# Substitutions in a minibinder against a Sphingobium STAS/SEC14 domain protein

A methionine projects from a helix of the target, a STAS/SEC14 domain-containing protein from Sphingobium, with a leucine on one side and a lysine and an arginine on the other. Nearby loops add phenylalanine, isoleucine and proline to the site.

Target sequence: MKYRIGFDDQRKLVSVSFFEFLDAETGQRYTTELSDGLRARQGRGHYNLLITVGQQDIMPQGTVEAINDLVESEAFRIIRKTAVVSHSALHAMQVKRIGENRLIRPVATEKEAMDWFAGEEGPE

The starting binder, 64 residues in three helices: SEELEAELREARNLRRALVEGRPSALRYFRGSGDPERKREIIDTLDYLIEVVRDEMEEVRREMQ

The predicted pose of the binder on its target:
Amino acid sequence: MKYRIGFDDQRKLVSVSFFEFLDAETGQRYTTELSDGLRARQGRGHYNLLITVGQQDIMPQGTVEAINDLVESEAFRIIRKTAVVSHSALHAMQVKRIGENRLIRPVATEKEAMDWFAGEEGPE
Amino acid sequence: SEELEAELREARNLRRALVEGRPSALRYFRGSGDPERKREIIDTLDYLIEVVRDEMEEVRREMQ
């Protein structure tokens, strides 16, 4: 298992965990699966996206491009805030350059993510 | 700025560690140094270094 996607419709929270290196093929599978889940939830209001990264943190450019395509897609419009819990400055560098006008941010902890989702001013 | 300079330094330091085979790069080579994965990571770092350098140059130009 390289990743897991969970949808919590009660909390309006989408949770993604990455467990291993996300090569471009797996990145395409991940973005397709996430996109399908988001399409199925159109018209149900907005969701927050929490992403946690285990030991695998840096992504090959093909994976970054698949994620950019997803973030710019119509399906992604139901996502209000995206927080990426990252252990690596390099992964954070990649995340910062995804979806320029989206509310997508690397954070240090899940607590920071959840505080930001609650509508308070988040981490800078 | 300072943030961009720190990012550039971090990316360059990791790239050097990967090329030289230093212990600090080991978390990226958990499969005993898979050459294809090493190449993919180096290519990603080269891209990031170029992007950060372009951003730094734009900041410098705006400060003139």

That methionine is the target's M93, flanked by L90, K96 and R97, and the loop residues are F21, I58 and P60. Every structure and outcome here is a computed prediction, with no binding measurement behind it. At each step, a script makes substitutions in the template, meaning the best design so far. Substituted positions always belong to the binder.

Step 1. What does T44W+L48I do in helix 3, where T44 rests on target I58 and L48 on target M93? Prediction: The variant ranks far worse, and no reliable binding arrangement emerges. Tryptophan may be too bulky to fit against the target loop, though the differently branched isoleucine could also contribute.

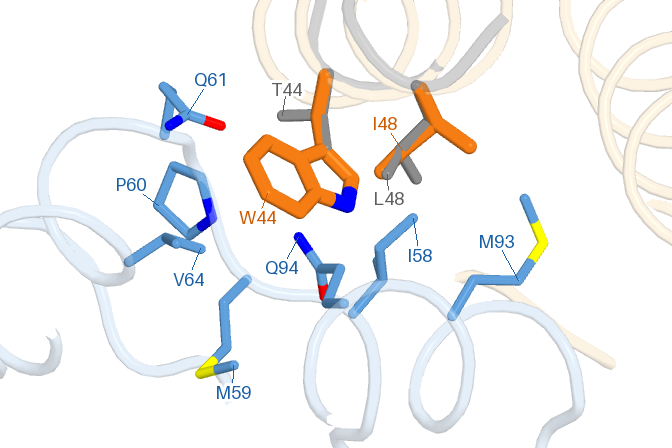
T44W+L48I laid onto the earlier design's pose near target I58, P60 and M93, with old side chains gray, new ones orange and target residues blue. Each close-up shows one of several predicted models, with close polar atoms joined by dashes; some don't hold up in repeat predictions, and the text doesn't count them.

Step 2. Binder L14 lies against target L90, and T44 against target I58. How does L14N+T44F fare? Prediction: Predicted affinity falls steeply, leaving the binder's placement uncertain. A polar amide beside leucine and a large ring beside the loop are both plausible causes.

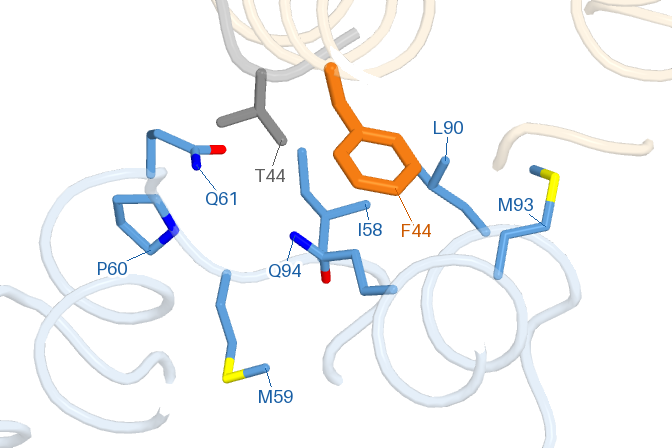
T44F beside target I58, M59, P60 and Q61.

Step 3. What follows from L48P+E55P, given that L48 touches target M93 and E55 forms a salt bridge with target R97? Prediction: The pair is predicted to impair binding severely, and the complex cannot be modelled with confidence. Proline lacks the backbone hydrogen that a helix needs for hydrogen bonding, so helix 3 is probably disrupted.

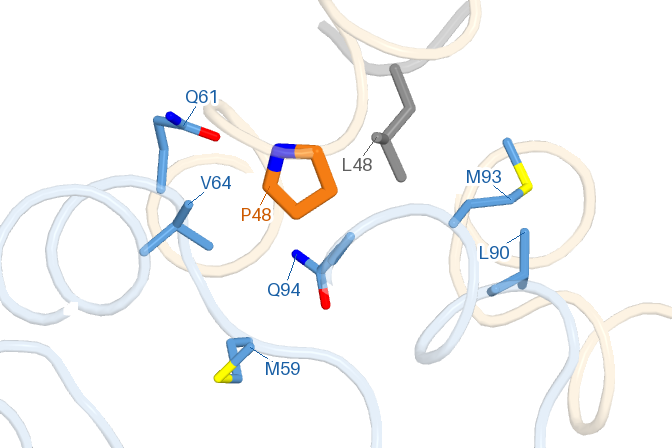
L48P laid onto the earlier design's pose, near target L90, M93 and Q94.

Step 4. Binder E3 pairs with target K96, and E55 with target R97. What is the effect of E3Q+E55W? Prediction: The design is far inferior by the score and has no dependable pose. Removing negative charge opposite this basic patch may be costly, as may the bulk of tryptophan.

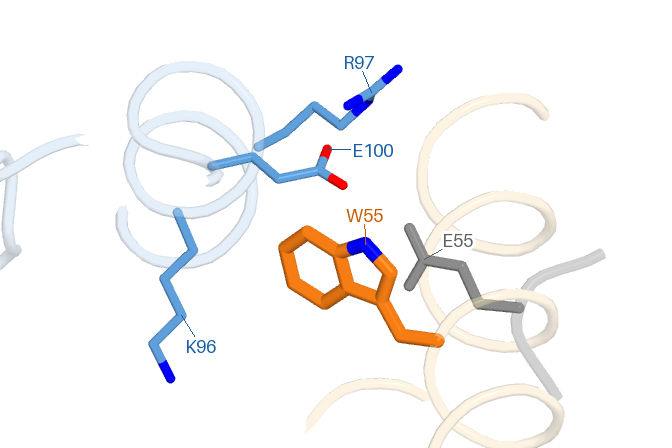
E55W with target K96, R97 and E100.

Step 5. Binder R37 leans on target F21 and hydrogen-bonds to target Q56, while T44 meets target I58. Where does R37M+T44F rank? Prediction: It ranks worse, with no trustworthy structure to inspect. Each variant with an aromatic residue at 44 has lost ground, which suggests crowding, although none tests it alone.

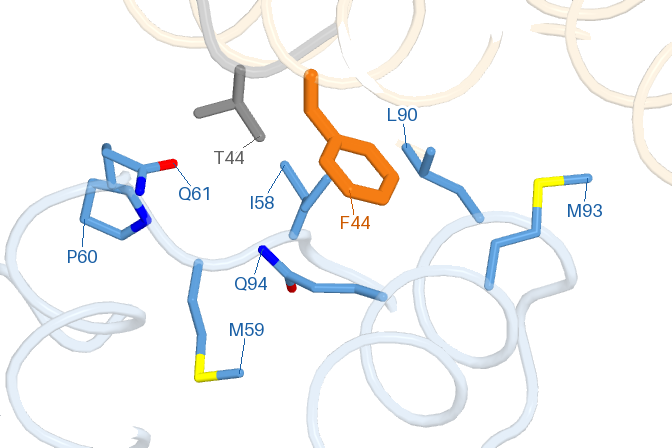
T44F among target I58, P60, Q61 and Q94.

Step 6. How does L14A+T44A compare, replacing the side chains that touch target L90 and I58, respectively? Prediction: It ranks far better and becomes the template. A14 only grazes L90, A44 still meets I58, and binder Y28 shifts from I58 to L90. Smaller side chains may let the helices settle more closely onto the target, but neither alanine can be credited separately.

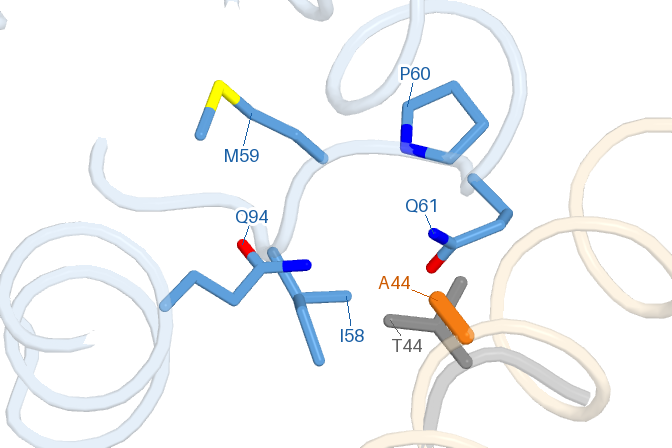
T44A next to target I58, M59, P60 and Q61.

Step 7. Binder E7 lies on target M93 and forms salt bridges with K96 and R97, while R37 touches target F21. What does E7I+R37L bring? Prediction: The rank is about the same, so the template stays. I7 brushes target L90 and M93, and L37 meets target D23 and P60. Binder E55 loses its salt bridge, but R27 gains one with target D57, and E40 forms a backbone hydrogen bond with target Q61. Gains around the loop may offset losses at the basic patch.

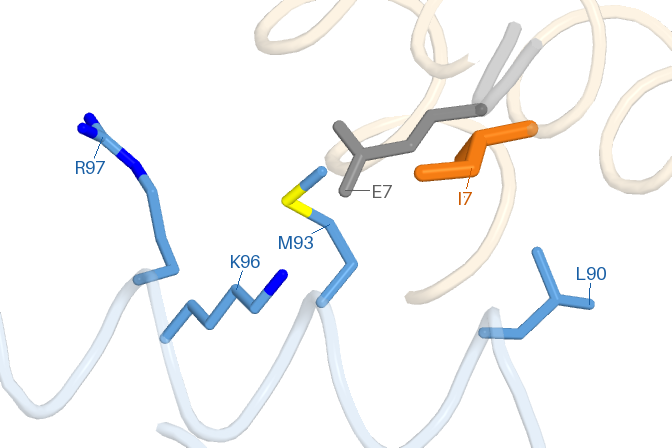
E7I facing target L90, M93, K96 and R97.

Step 8. What happens with E40K+L45M, where E40 contacts target P60 and L45 spans target I58 and L90? Prediction: Predicted affinity is essentially level, and the pair is not kept. K40 scarcely reaches P60 and M45 retains only L90, while binder Y28 gains a backbone hydrogen bond with I58. The contacts seem to be redistributed without net benefit.

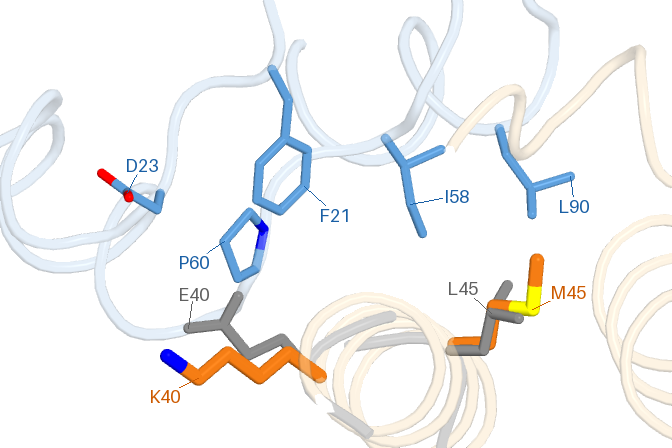
E40K+L45M with target F21, I58, P60 and L90.

Step 9. Binder A11 skims target L90 and M93, and R37 rests on target F21. Does A11P+R37I alter the ranking? Prediction: It ranks about level, leaving the template in place. P11 sits more fully on L90 and M93, and I37 keeps F21. Binder R27 gains a salt bridge with target D57 as E3 loses its own with target K96. Added packing may be balanced by the strain of proline in a helix.

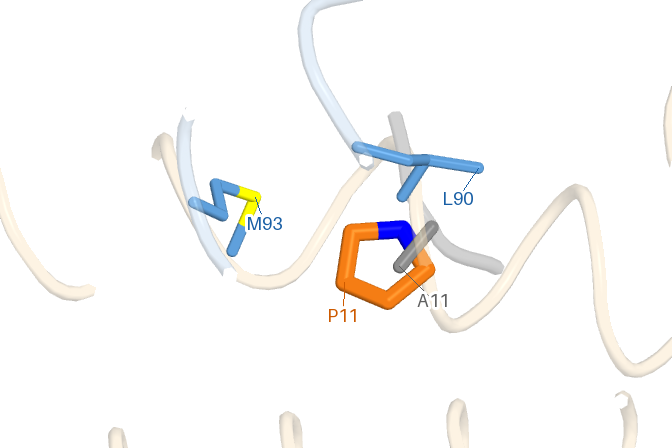
A11P opposite target L90 and M93.

Step 10. Binder L4 lightly touches target R97, and F29, in a binder loop, covers target I58 and L90. How does L4F+F29A perform? Prediction: It is predicted to bind more weakly. F4 finds no lasting partner, and A29 hardly reaches I58. Losing the ring over this hydrophobic surface is a likely cost, despite a new salt bridge between binder R37 and target D23.

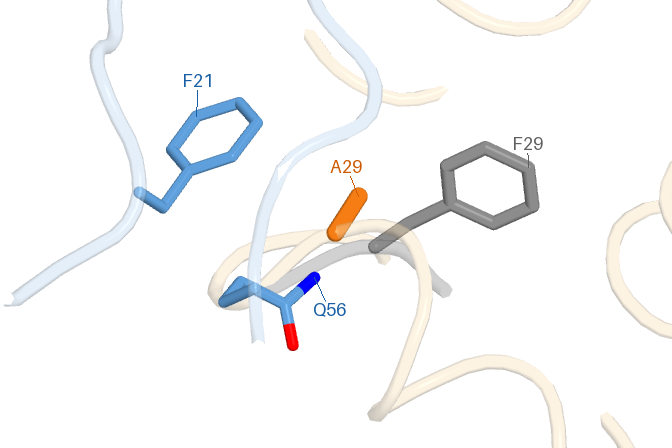
F29A near target F21 and Q56, with the old binder laid onto the new pose.

Step 11. What comes of Y47V+V52I, given that Y47 lies on target Q61 and V52 just reaches target M93 and R97? Prediction: Predicted affinity rises, and both substitutions join L14A+T44A in the template. V47 keeps the Q61 contact, I52 settles against R97, and binder E10 picks up M93. The longer isoleucine may fit better along the hydrocarbon part of arginine, although its share cannot be separated from that of V47.

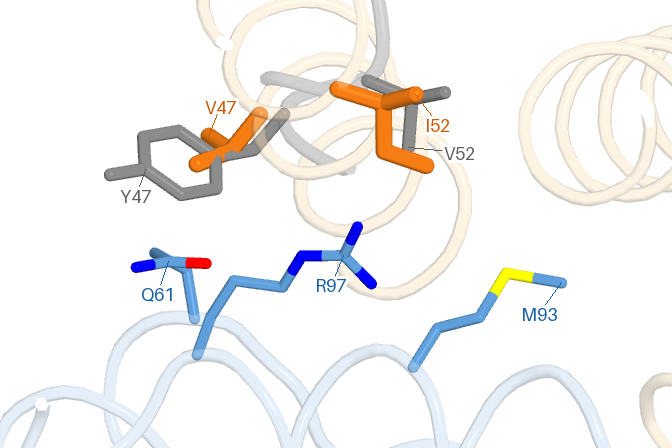
Y47V+V52I with target Q61, M93 and R97.

Step 12. Binder E20 has no consistent target contact, whereas I41 nestles among target F21, I58 and P60. What does E20D+I41K do? Prediction: The score hardly moves, and the template is unchanged. D20 stays out of the interface. K41 keeps F21 and I58 and adds a salt bridge with target D57, while binder R37 comes near the like-charged target K2. Lysine's long stem apparently replaces some of the isoleucine packing.

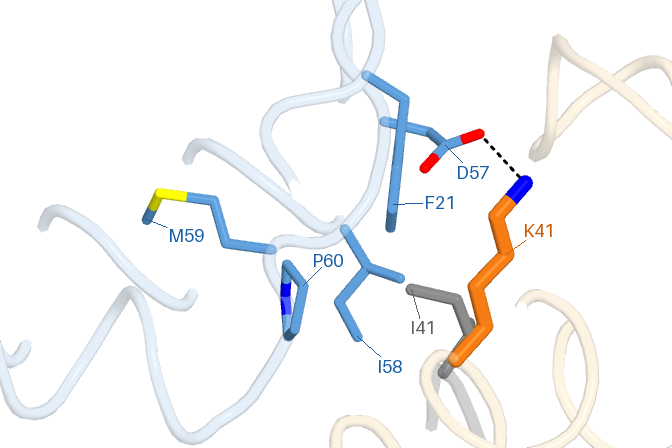
I41K among target F21, D57, I58 and P60.

Step 13. How does A11V+I41A fare, when A11 only brushes target L90 and I41 contacts target F21, I58 and P60? Prediction: It is predicted to bind about as tightly as the template and is not adopted. V11 engages target L90 and M93, while A41 retains just a faint contact with I58. A gain on helix 1 may cancel a loss on helix 3.

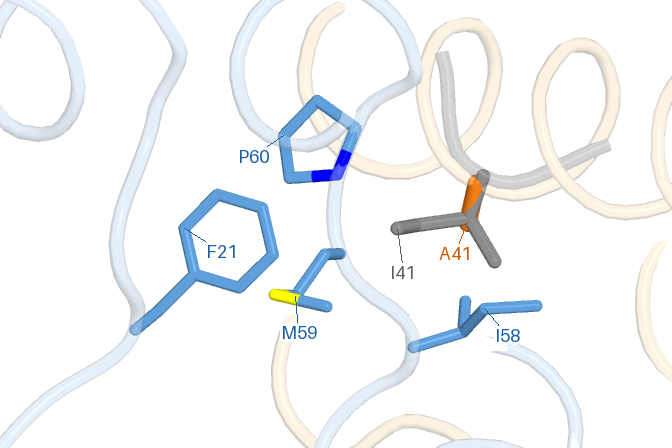
I41A beside target F21, I58, M59 and P60.

Step 14. Binder E7 meets target M93, K96 and R97, and A11 sits at the edge of target L90. What is the result of E7W+A11M? Prediction: The variant ranks far worse and cannot be placed reliably. The larger side chains may overcrowd the face of the target helix, in addition to removing the glutamate's charge.

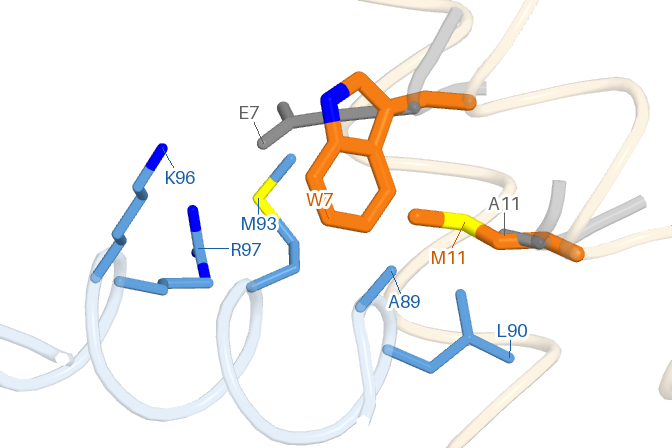
E7W+A11M facing target L90, M93, K96 and R97.

Step 15. In the template, I41 touches target F21, I58 and P60, and A44 now rests on P60. Where does I41L+A44N land? Prediction: It is inferior by the score. L41 contacts target D57 instead, and N44 spreads across target I58, M59 and P60. Since position 41 has tolerated lysine and alanine, suspicion falls on the larger, polar residue at 44.

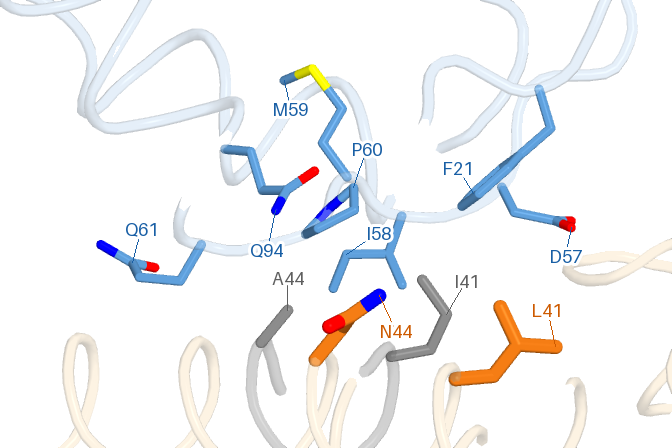
I41L+A44N with target F21, D57, I58, M59 and P60.

Step 16. What about Y28N+A44H, where Y28 lies against target L90 and A44 against target P60? Prediction: This pair is predicted to impair binding. N28 only skims target D57, and H44 contacts target I58, M59 and P60. Binder A14, I41 and I52 lose their hold on target L90, I58 and R97, respectively. Histidine may wedge the surfaces apart, though the missing tyrosine ring could matter too.

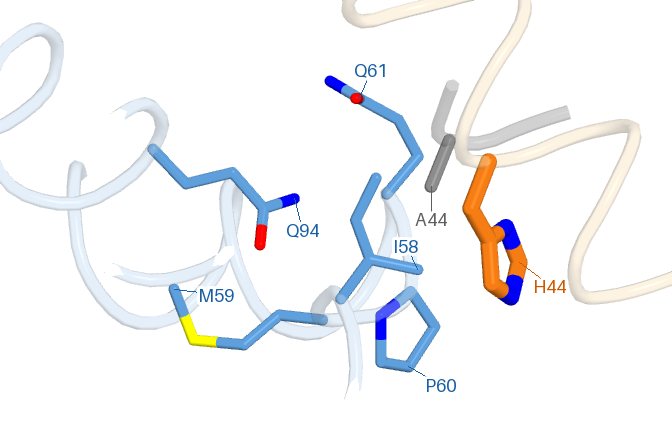
A44H next to target I58, M59, P60 and Q61.

Step 17. Binder E7 and L48 both touch target M93, and E7 also pairs with target K96 and R97. How does E7A+L48M compare? Prediction: Predicted affinity falls sharply. A7 meets target A89, and M48 reaches target L90, M93, Q94 and R97, while binder A14 and Y28 leave L90. The methionine's wider reach apparently fails to repay the lost salt bridges, or itself shifts the fit.

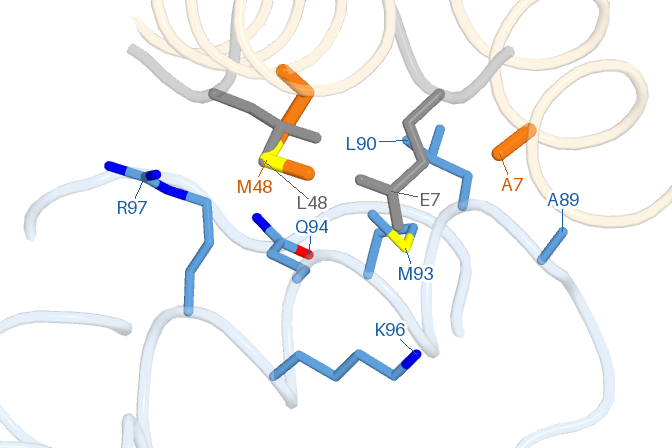
E7A+L48M among target A89, L90, M93, K96 and R97.

Step 18. What does E7K+R37V do, with E7 bridging to target K96 and R97 beside M93, and R37 on target F21? Prediction: The design ranks worse. K7 keeps M93 and V37 keeps F21, but the salt bridges from binder positions 7 and 3 disappear. Repulsion between lysine and the basic patch is a reasonable inference, and a new pairing of binder R27 with target D57 seems too little to compensate.

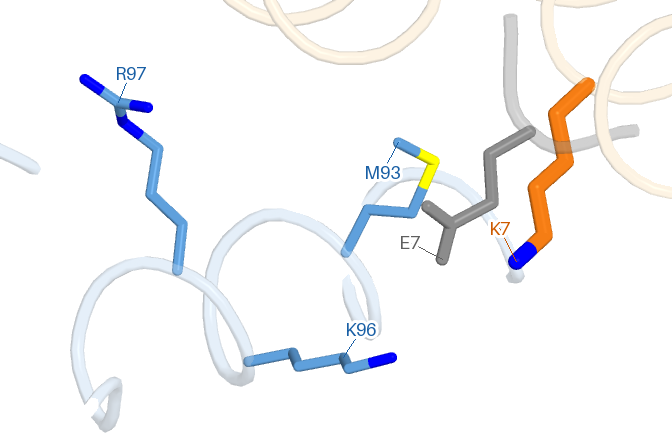
E7K opposite target M93, K96 and R97.

Step 19. Binder E40 rests on target P60, and E7 on target M93, K96 and R97. What is the effect of E7H+E40R? Prediction: The variant is predicted to bind far more weakly, and its pose is too uncertain for contacts to explain why. Losing both acidic side chains may make the binder a poorer match for the basic patch.

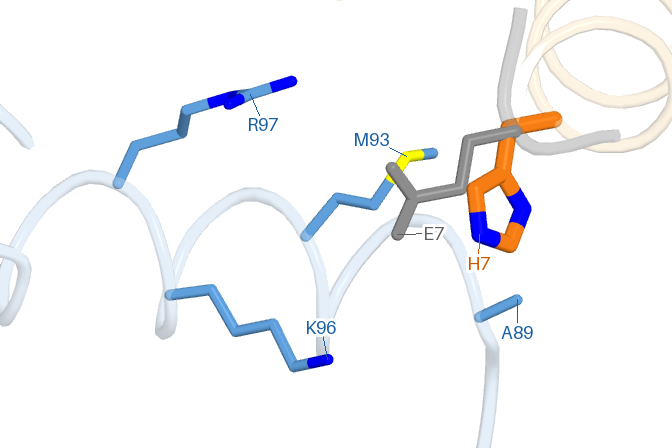
E7H near target A89, M93, K96 and R97.

The best design overall is the template from step 11, L14A+T44A+Y47V+V52I. It ranks far better than the starting binder, and its interface is modelled with confidence.

Final sequence: SEELEAELREARNARRALVEGRPSALRYFRGSGDPERKREIIDALDVLIEVIRDEMEEVRREMQ

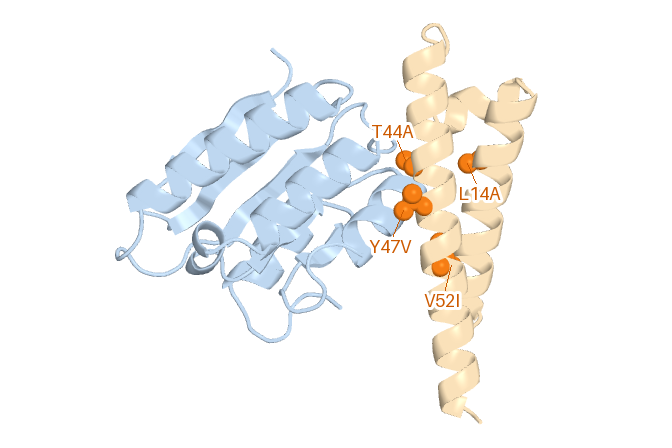
The final complex, with the target pale blue, the binder pale orange and the side chains that differ from the start as orange spheres.

What does this target want from a binder? The predictions favor a close hydrophobic fit bordered by acidic side chains. Binder A14, Y28 and L45 cover target L90, and L48 sits on target M93. Binder F29, R37, E40, I41 and A44 meet the loop surface of F21, I58 and P60. Binder E3, E7 and E55 pair with target K96 and R97, while the aliphatic V51 and I52 lie along R97 and V47 meets target Q61.

The favored combinations are alanines at 14 and 44, and valine at 47 with isoleucine at 52. Leucine at 48 and aromatic rings at 28 and 29 look worth keeping. Glutamate is the safest choice at 7, although isoleucine holds level in a variant that gains contacts elsewhere. Positions 37 and 41 appear more forgiving, and 11 accepts compact nonpolar residues.

The predictions disfavor large or polar replacements for A44, prolines at 48 and 55, and aromatic or positive residues at 7. Because all substitutions come in pairs, these single-position preferences remain inferences. Extra contacts alone are a poor guide: N44, H44 and M48 each touch more of the target than the residues they replace, yet their designs rank worse.